Nanobody mutations against an ESAT-6-like protein

The target, an ESAT-6-like protein: MSHSADRTAVNYDTVTQAASDVRNTAKNLSEQLETLMRRVKAVAETWEGEAKVAYADIQRDSSEQMDQMTHKLARIAKLLDDSVVGYQDTDQGNAARFRMLMG

The starting nanobody, numbered sequentially rather than by an antibody scheme: QVQLQESGGGLVQAGGSLRLSCAASGRTDSIYLMGWFRKAPGKEREFVAAINLGIELEYYADSVKGRFAFSRDNAKNTVYLQMNSLKPEDTAVYYCVASDEALYNKFLRGEDLYWGQGTQVTVSS

The two are predicted to dock like this:
């Protein structure tokens, strides 16, 4: 069966592609959600009473959650990029790299 | 400490173009959003545009959509704002801003941003 080193080997092209995929997916999701929320907002502006209040609450919560997801995805993309650089070091560098990524 | 240096402001006739640039220096490895606010005399400071550097998502105020656009060069901590079809109401001091969080709603509120010193843009009739 494969060596331990083989199972820990990293394919730099695959990691780089994963970072690109994360960035593209985050951008597409953010654009689609912004478009959807804009369409709903136009309809919701004609609402009154409880429906308008409930929509405002949902819109606020959804917008904050989108911001948090976008921030986390940007951080993941950066960590993937940084791991390519760190992985090119020796095995001894893995511990130092891990501490840096956790920071 | 993040320091922001704007350039590219000036005087231009209506319909003209300018390109603003903003170079970030210092601890720039954690900057996720960069963008622009502007302040015209007698008006409150307003959001103009922002870019999420990590995922390259761009945001524009409605008043500038289609006329202003971001671009970047090989220096990943420098952004450019191409301003086309300028109007007299675009006259303002333009401030480069940056955030170490990719939280666009917080950015719009002007919270916890690093600010440049501003560059004057004047659009004559």

All structures and outcomes here are computed predictions, and none has been checked by experiment.

1. Problem: In the starting nanobody, the current lead, Leu57 of CDR2 grazes target Lys27, Ser30 and Glu31, while Leu103 of CDR3 rests on target Asp67, Gln68 and His71. Verdict on L57P with L103G? Solution: Predicted to be detrimental. The mutant cannot be placed reliably on the target. Proline restricts the backbone and glycine removes a side chain, so either could unsettle its loop.

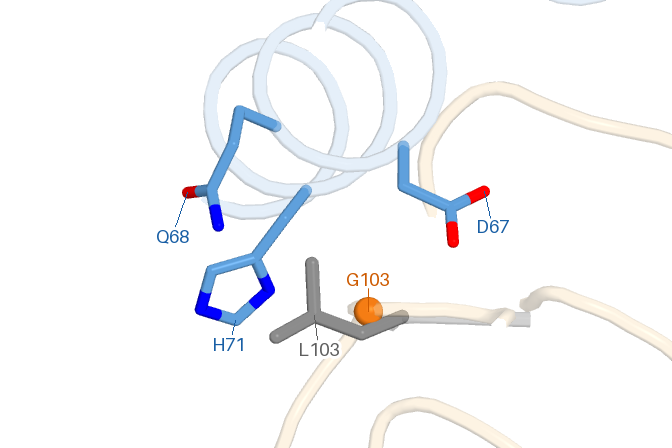
L103G overlaid on the lead's pose near target Asp67, Gln68 and His71, with the old side chain gray, the new orange and target residues blue. Only one of the repeated predictions is pictured each time, with dashes for its possible hydrogen bonds; some don't hold up in repeat predictions, and the text doesn't count them.

2. Problem: The binder's Asn105 hydrogen-bonds to target Ser63 and Asp67. What is the expected binding outcome of N105S? Solution: Probably diminished binding, with no dependable binding geometry. Serine is shorter and has only a hydroxyl, so it likely cannot bridge the two target residues as the amide does.

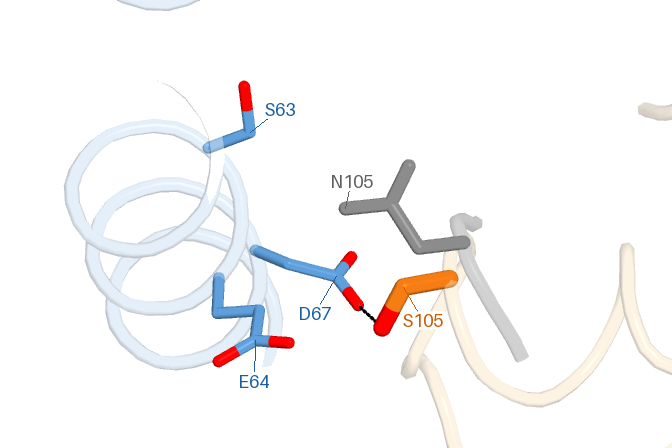
N105S beside target Ser63, Glu64 and Asp67.

3. Problem: The binder's Ile55 lies against target Arg23, Ala26 and Ala74, and its Tyr104 backbone hydrogen-bonds to target Asp67. Is I55P with Y104G harmful or helpful? Solution: Harmful, the prediction suggests. The mutant's placement is uncertain. Proline may distort CDR2, and glycine may loosen the CDR3 backbone that holds Asp67.

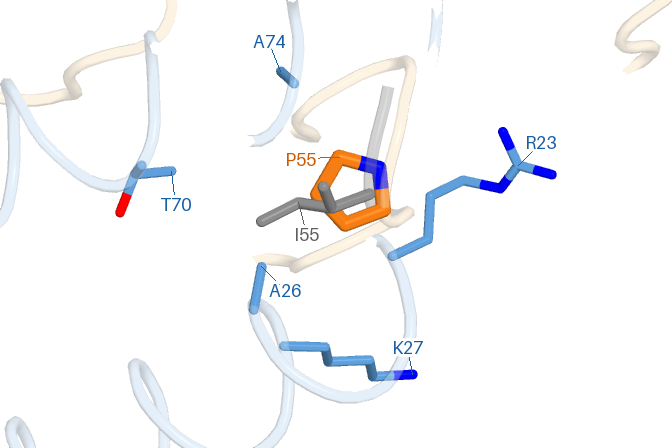
I55P overlaid on the lead's pose near target Arg23, Ala26 and Ala74.

4. Problem: The binder's Glu56 just reaches target Lys27, and Leu57 skims target Lys27, Ser30 and Glu31. True or false: E56D with L57P would boost affinity. Solution: False; predicted affinity goes down, and no convincing complex emerges. Both mutants containing L57P lose ground, which casts suspicion on proline, although it never appears alone.

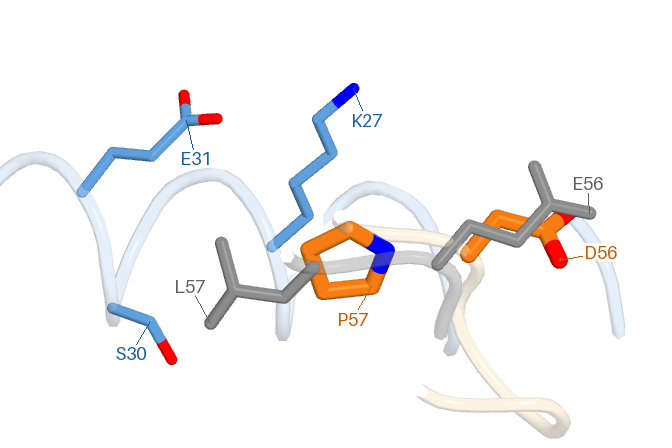
E56D and L57P beside target Lys27, Ser30 and Glu31.

5. Problem: The binder's Leu103 contacts target Asp67, Gln68 and His71, and Asn105 bonds to target Ser63 and Asp67. Is L103S with N105R likely to strengthen binding? Solution: No, it probably weakens it, leaving the docking in doubt. Arginine might seem suited to Asp67, but both a smaller and now a larger replacement for Asn105 fare poorly, suggesting a close fit. Ser103 may contribute too.

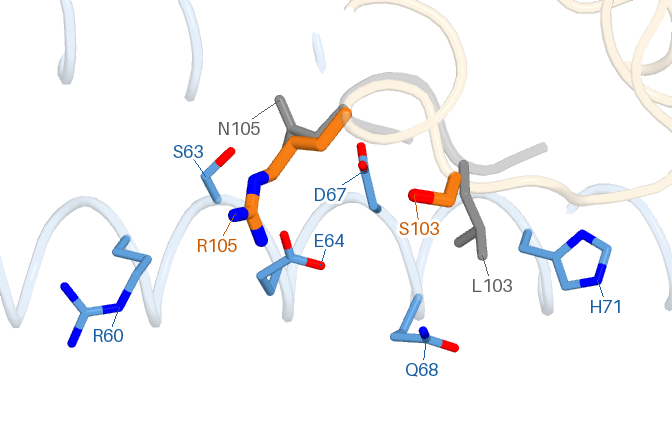
L103S and N105R overlaid on the lead's pose near target Ser63, Asp67 and His71.

6. Problem: In CDR1, the binder's Tyr32 leans on target His71, Ala74 and Arg75, while Ile55 meets target Arg23, Ala26 and Ala74. Verdict on Y32G with I55N? Solution: Detrimental in the model, which finds no trustworthy arrangement. Removing the ring and making position 55 polar plausibly strips the greasy cover from the target's alanines.

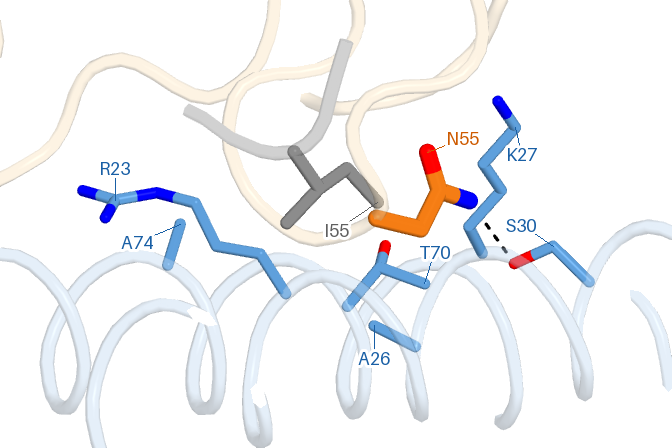
I55N beside target Arg23, Ala26 and Ala74.

7. Problem: The binder's Leu103 sits against target Asp67, Gln68 and His71, and Lys106 brushes Asp67. What is the expected binding outcome of L103I with K106R? Solution: Probably diminished binding. Although both mutations are conservative, the complex is no longer well defined. The contacts do not explain why.

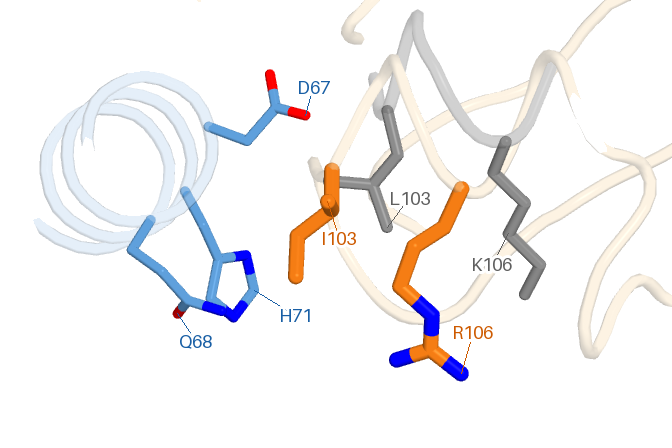
L103I and K106R beside target Asp67, Gln68 and His71.

8. Problem: The binder's Tyr32 covers target His71, Ala74 and Arg75, and Leu103 touches target Asp67, Gln68 and His71. Is Y32F with L103A harmful or helpful? Solution: Helpful, by prediction, and this mutant becomes the current lead. Phe32 keeps the ring's contacts and adds target Lys78, while Ala103 touches only Asp67. The binder also gains contacts from Glu56 to target Arg23 and Ala102 to target Thr70, plus a Lys106 backbone bond to Asp67. Ile55 loses Ala74, and Asn105 loses its bond to the target's Ser63 side chain. The loops may settle better, but neither mutation can take sole credit.

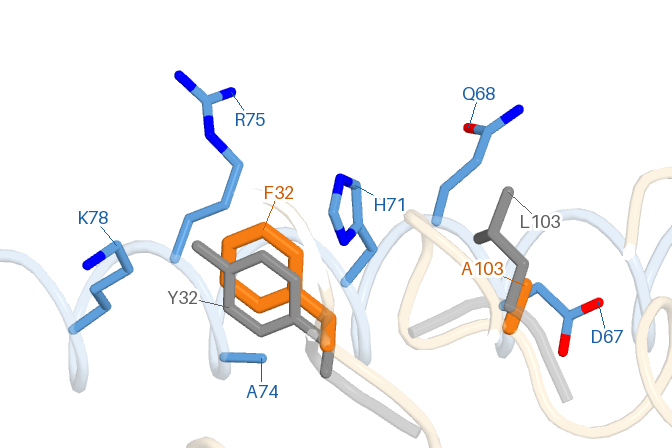
Y32F and L103A beside target Asp67, His71, Ala74, Arg75 and Lys78.

9. Problem: The binder's Tyr59 lightly touches target Glu34 and Thr70, and Asp100 grazes target His71. True or false: Y59K with D100L would raise affinity. Solution: False; computed affinity goes down, with no reliable placement. Lysine could in principle pair with Glu34, but these peripheral residues may matter for loop shape. Their faint contacts do not account for the loss.

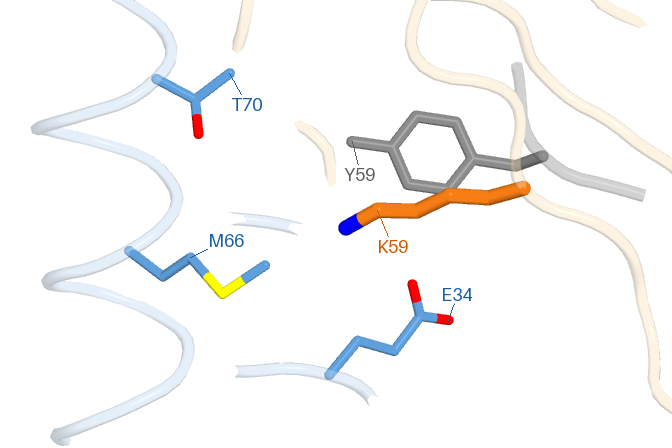
Y59K beside target Glu34, Met66 and Thr70.

10. Problem: The binder's Asp29 is just within reach of target Lys78, as Glu101 is of target His71. Is D29E with E101S likely to strengthen binding? Solution: No, it probably weakens it greatly, and the model cannot settle on a complex. Such light contacts offer little explanation for so large a drop.

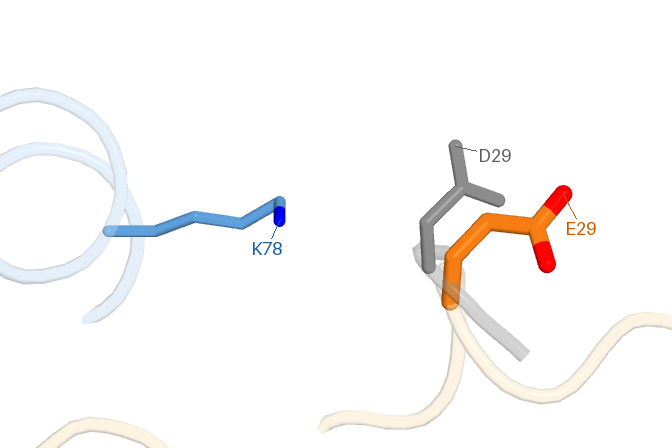
D29E beside target Lys78.

11. Problem: The binder's Phe32 presses on target His71, Ala74, Arg75 and Lys78, while Gly54 skims target Arg23, Ala74 and Ala77. Verdict on F32Q with G54D? Solution: Predicted to be strongly detrimental, with no credible docking. Glutamine gives up the flat aromatic surface, and aspartate may bring a charge too close to the target's alanines.

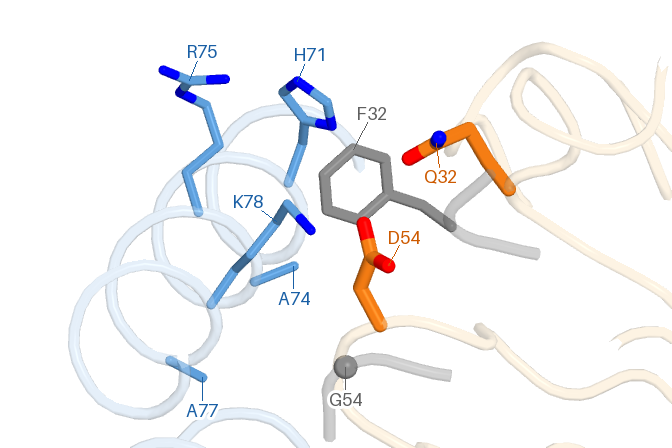
F32Q and G54D beside target His71, Ala74, Arg75, Ala77 and Lys78.

12. Problem: The binder's Phe32 spans the target helix from His71 to Lys78, and Ala103 touches target Asp67. What is the expected binding outcome of F32S with A103S? Solution: Probably much diminished binding, and the placement is unreliable. Every mutant lacking a ring at position 32 has lost ground, suggesting that the ring matters, though each carries a second mutation.

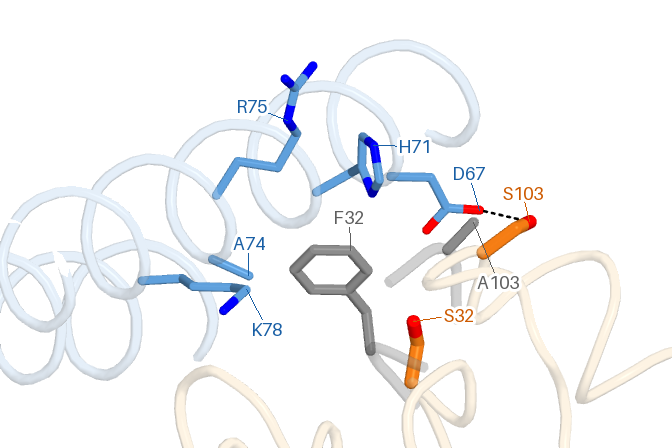
F32S and A103S beside target Asp67, His71, Ala74, Arg75 and Lys78.

13. Problem: The binder's Ala103 contacts only target Asp67. Is A103K harmful or helpful? Solution: Helpful, according to the model, and it joins the current lead. Lys103 lies along both Asp67 and target His71. Its long chain probably restores packing, and its positive charge may suit the nearby aspartate, although no salt bridge is seen. The gain comes despite the binder's Lys65 approaching the like-charged target Arg38.

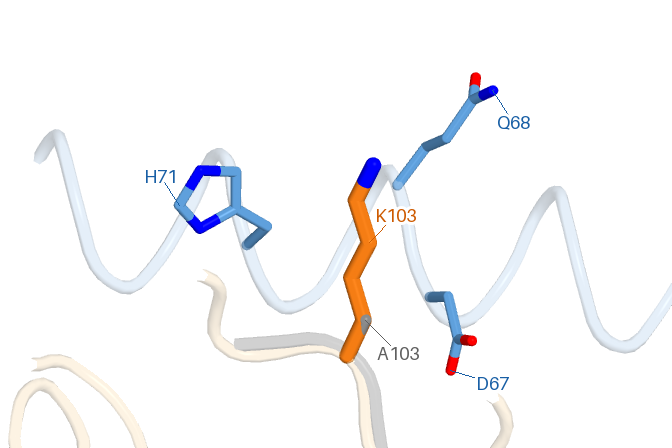
A103K beside target Asp67, Gln68 and His71.

14. Problem: The binder's Tyr59 brushes target Glu34, and the Lys106 backbone hydrogen-bonds to target Asp67. True or false: Y59D with K106Y would boost affinity. Solution: False; modelled affinity falls sharply, and no clear binding mode remains. Asp59 could repel Glu34, while Tyr106 removes a positive charge near Asp67 and may disturb the loop.

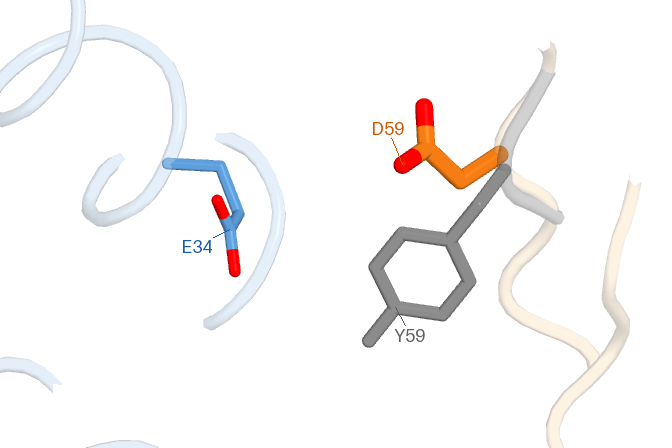
Y59D overlaid on the lead's pose near target Glu34.

15. Problem: The binder's Glu56 rests against target Arg23. Is E56Y likely to strengthen binding? Solution: No, it probably weakens it severely. The mutant has no dependable position on the target. Losing an acid beside arginine may be costly in this particular lead, but without a reliable structure that is only a guess.

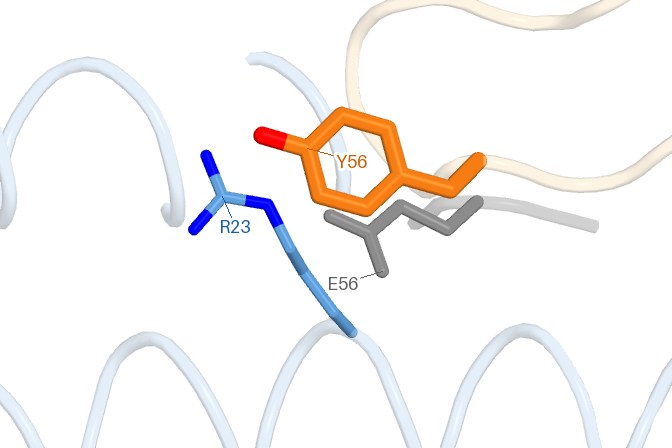
E56Y beside target Arg23.

16. Problem: The binder's Ile55 now nestles against target Ala26 and Leu73. Verdict on I55L? Solution: Predicted to be neutral, so the current lead keeps isoleucine. Leu55 retains both contacts and adds target Ala74. The binder shifts, and its Glu56 forms a salt bridge with target Arg23, but Leu57 leaves target Glu31 and Asn105 loses its bond to the target's Ser63 backbone. Gains and losses seem to cancel.

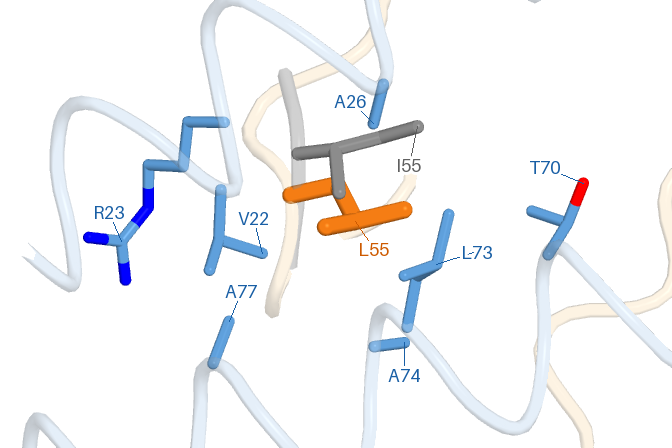
I55L beside target Ala26, Leu73 and Ala74.

17. Problem: The binder's Glu56 contacts target Arg23, and Asp100 grazes target His71. What is the expected binding outcome of E56Y with D100Q? Solution: Probably improved binding, and both mutations enter the current lead. Tyr56 lies against Arg23, as aromatic rings often do with arginine, and Gln100 still only grazes His71. Since E56Y alone fares badly in the same background, D100Q makes the difference here, though it is never tried alone. The contacts do not reveal how.

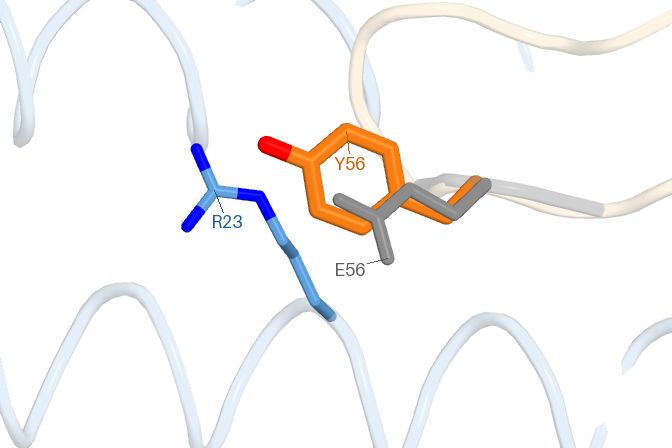
E56Y beside target Arg23.

18. Problem: The binder's Lys103 lies along target Asp67 and His71, and the Tyr104 backbone bonds to Asp67. Is K103F with Y104F harmful or helpful? Solution: Very harmful, the prediction indicates. Phe103 adds target Gln68, and Phe104 keeps the backbone bond. The binder shifts, gaining a bond from the Asp29 backbone to target Lys78, an Ile55 contact with target Thr70, and a salt bridge from Lys65 to target Glu34. However, Phe32 and Glu101 both lose His71, and Leu57 loses target Glu31. The weakened hold on His71, or the lost charge near Asp67, may outweigh the additions.

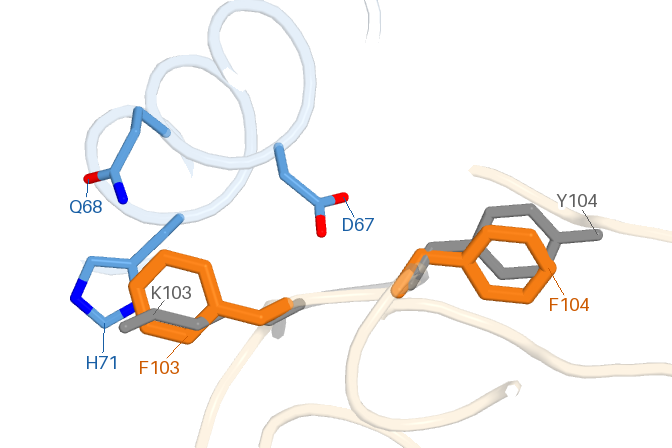
K103F and Y104F near target Asp67, Gln68 and His71, with the earlier binder overlaid on the new pose.

19. Problem: The binder's Gly54 backbone hydrogen-bonds to target Arg23, and Ile55 touches target Ala26 and Leu73. True or false: G54W with I55L would boost affinity. Solution: True, predicted affinity goes up, and both mutations are kept. Trp54 preserves the backbone bond and spreads over target Ala74, Lys78 and Asp81, while Leu55 adds Ala74. The binder shifts, losing Leu57's contact with target Glu31 and Ala102's backbone bond to target Thr70. Because I55L alone is neutral in an earlier lead, the broad tryptophan ring is the likelier source of the gain, though it is not tested separately.

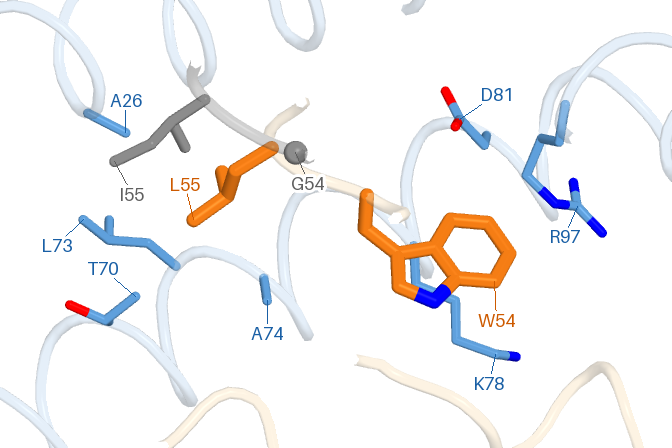
G54W and I55L beside target Ala26, Leu73, Ala74, Lys78 and Asp81.

The best design overall carries Y32F, G54W, I55L, E56Y, D100Q and L103K. It is predicted to bind far better than the starting nanobody, and its interface is modelled with confidence.

Its sequence: QVQLQESGGGLVQAGGSLRLSCAASGRTDSIFLMGWFRKAPGKEREFVAAINLWLYLEYYADSVKGRFAFSRDNAKNTVYLQMNSLKPEDTAVYYCVASQEAKYNKFLRGEDLYWGQGTQVTVSS

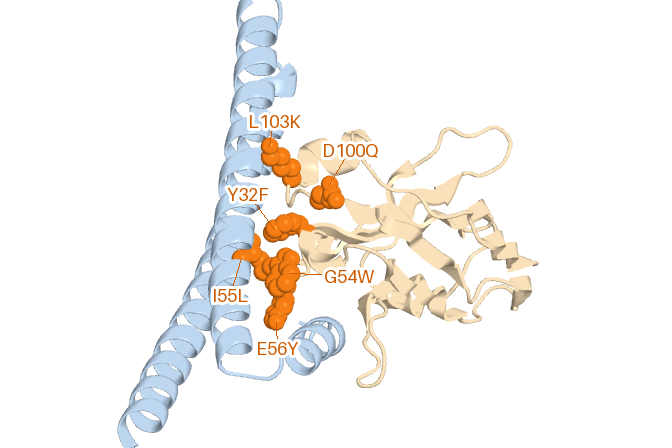
The final complex, with the target pale blue, the binder pale orange and side chains that differ from the start as orange spheres.

What does this target want from a binder? The predictions favor a hydrogen-bonding CDR3 at target Ser63 and Asp67. The binder's Asn105 amide and the backbone of residues 104 to 106 supply these bonds, with Lys103 lying across Asp67 and His71. The binder's Phe32, Glu101 and Ala102 also contact His71.

Farther along the target's helices, the predictions favor aromatic and aliphatic cover. That means a ring at binder position 32 over His71, Ala74, Arg75 and Lys78, tryptophan at 54 reaching toward Asp81, and leucine or isoleucine at 55 against Ala26 and Leu73. The binder's Leu57 meets target Lys27 and Ser30, and tyrosine at 56 suits target Arg23 only in the designs that also have Gln100.

The clearest things to avoid are shortening Asn105 to serine and introducing Tyr56 while Asp100 remains. Paired mutations also argue, less directly, against proline in CDR2, small or polar residues at 32, and phenylalanines at both 103 and 104. Even positions with faint contacts are not necessarily free to change, and added contacts alone do not guarantee better predicted binding.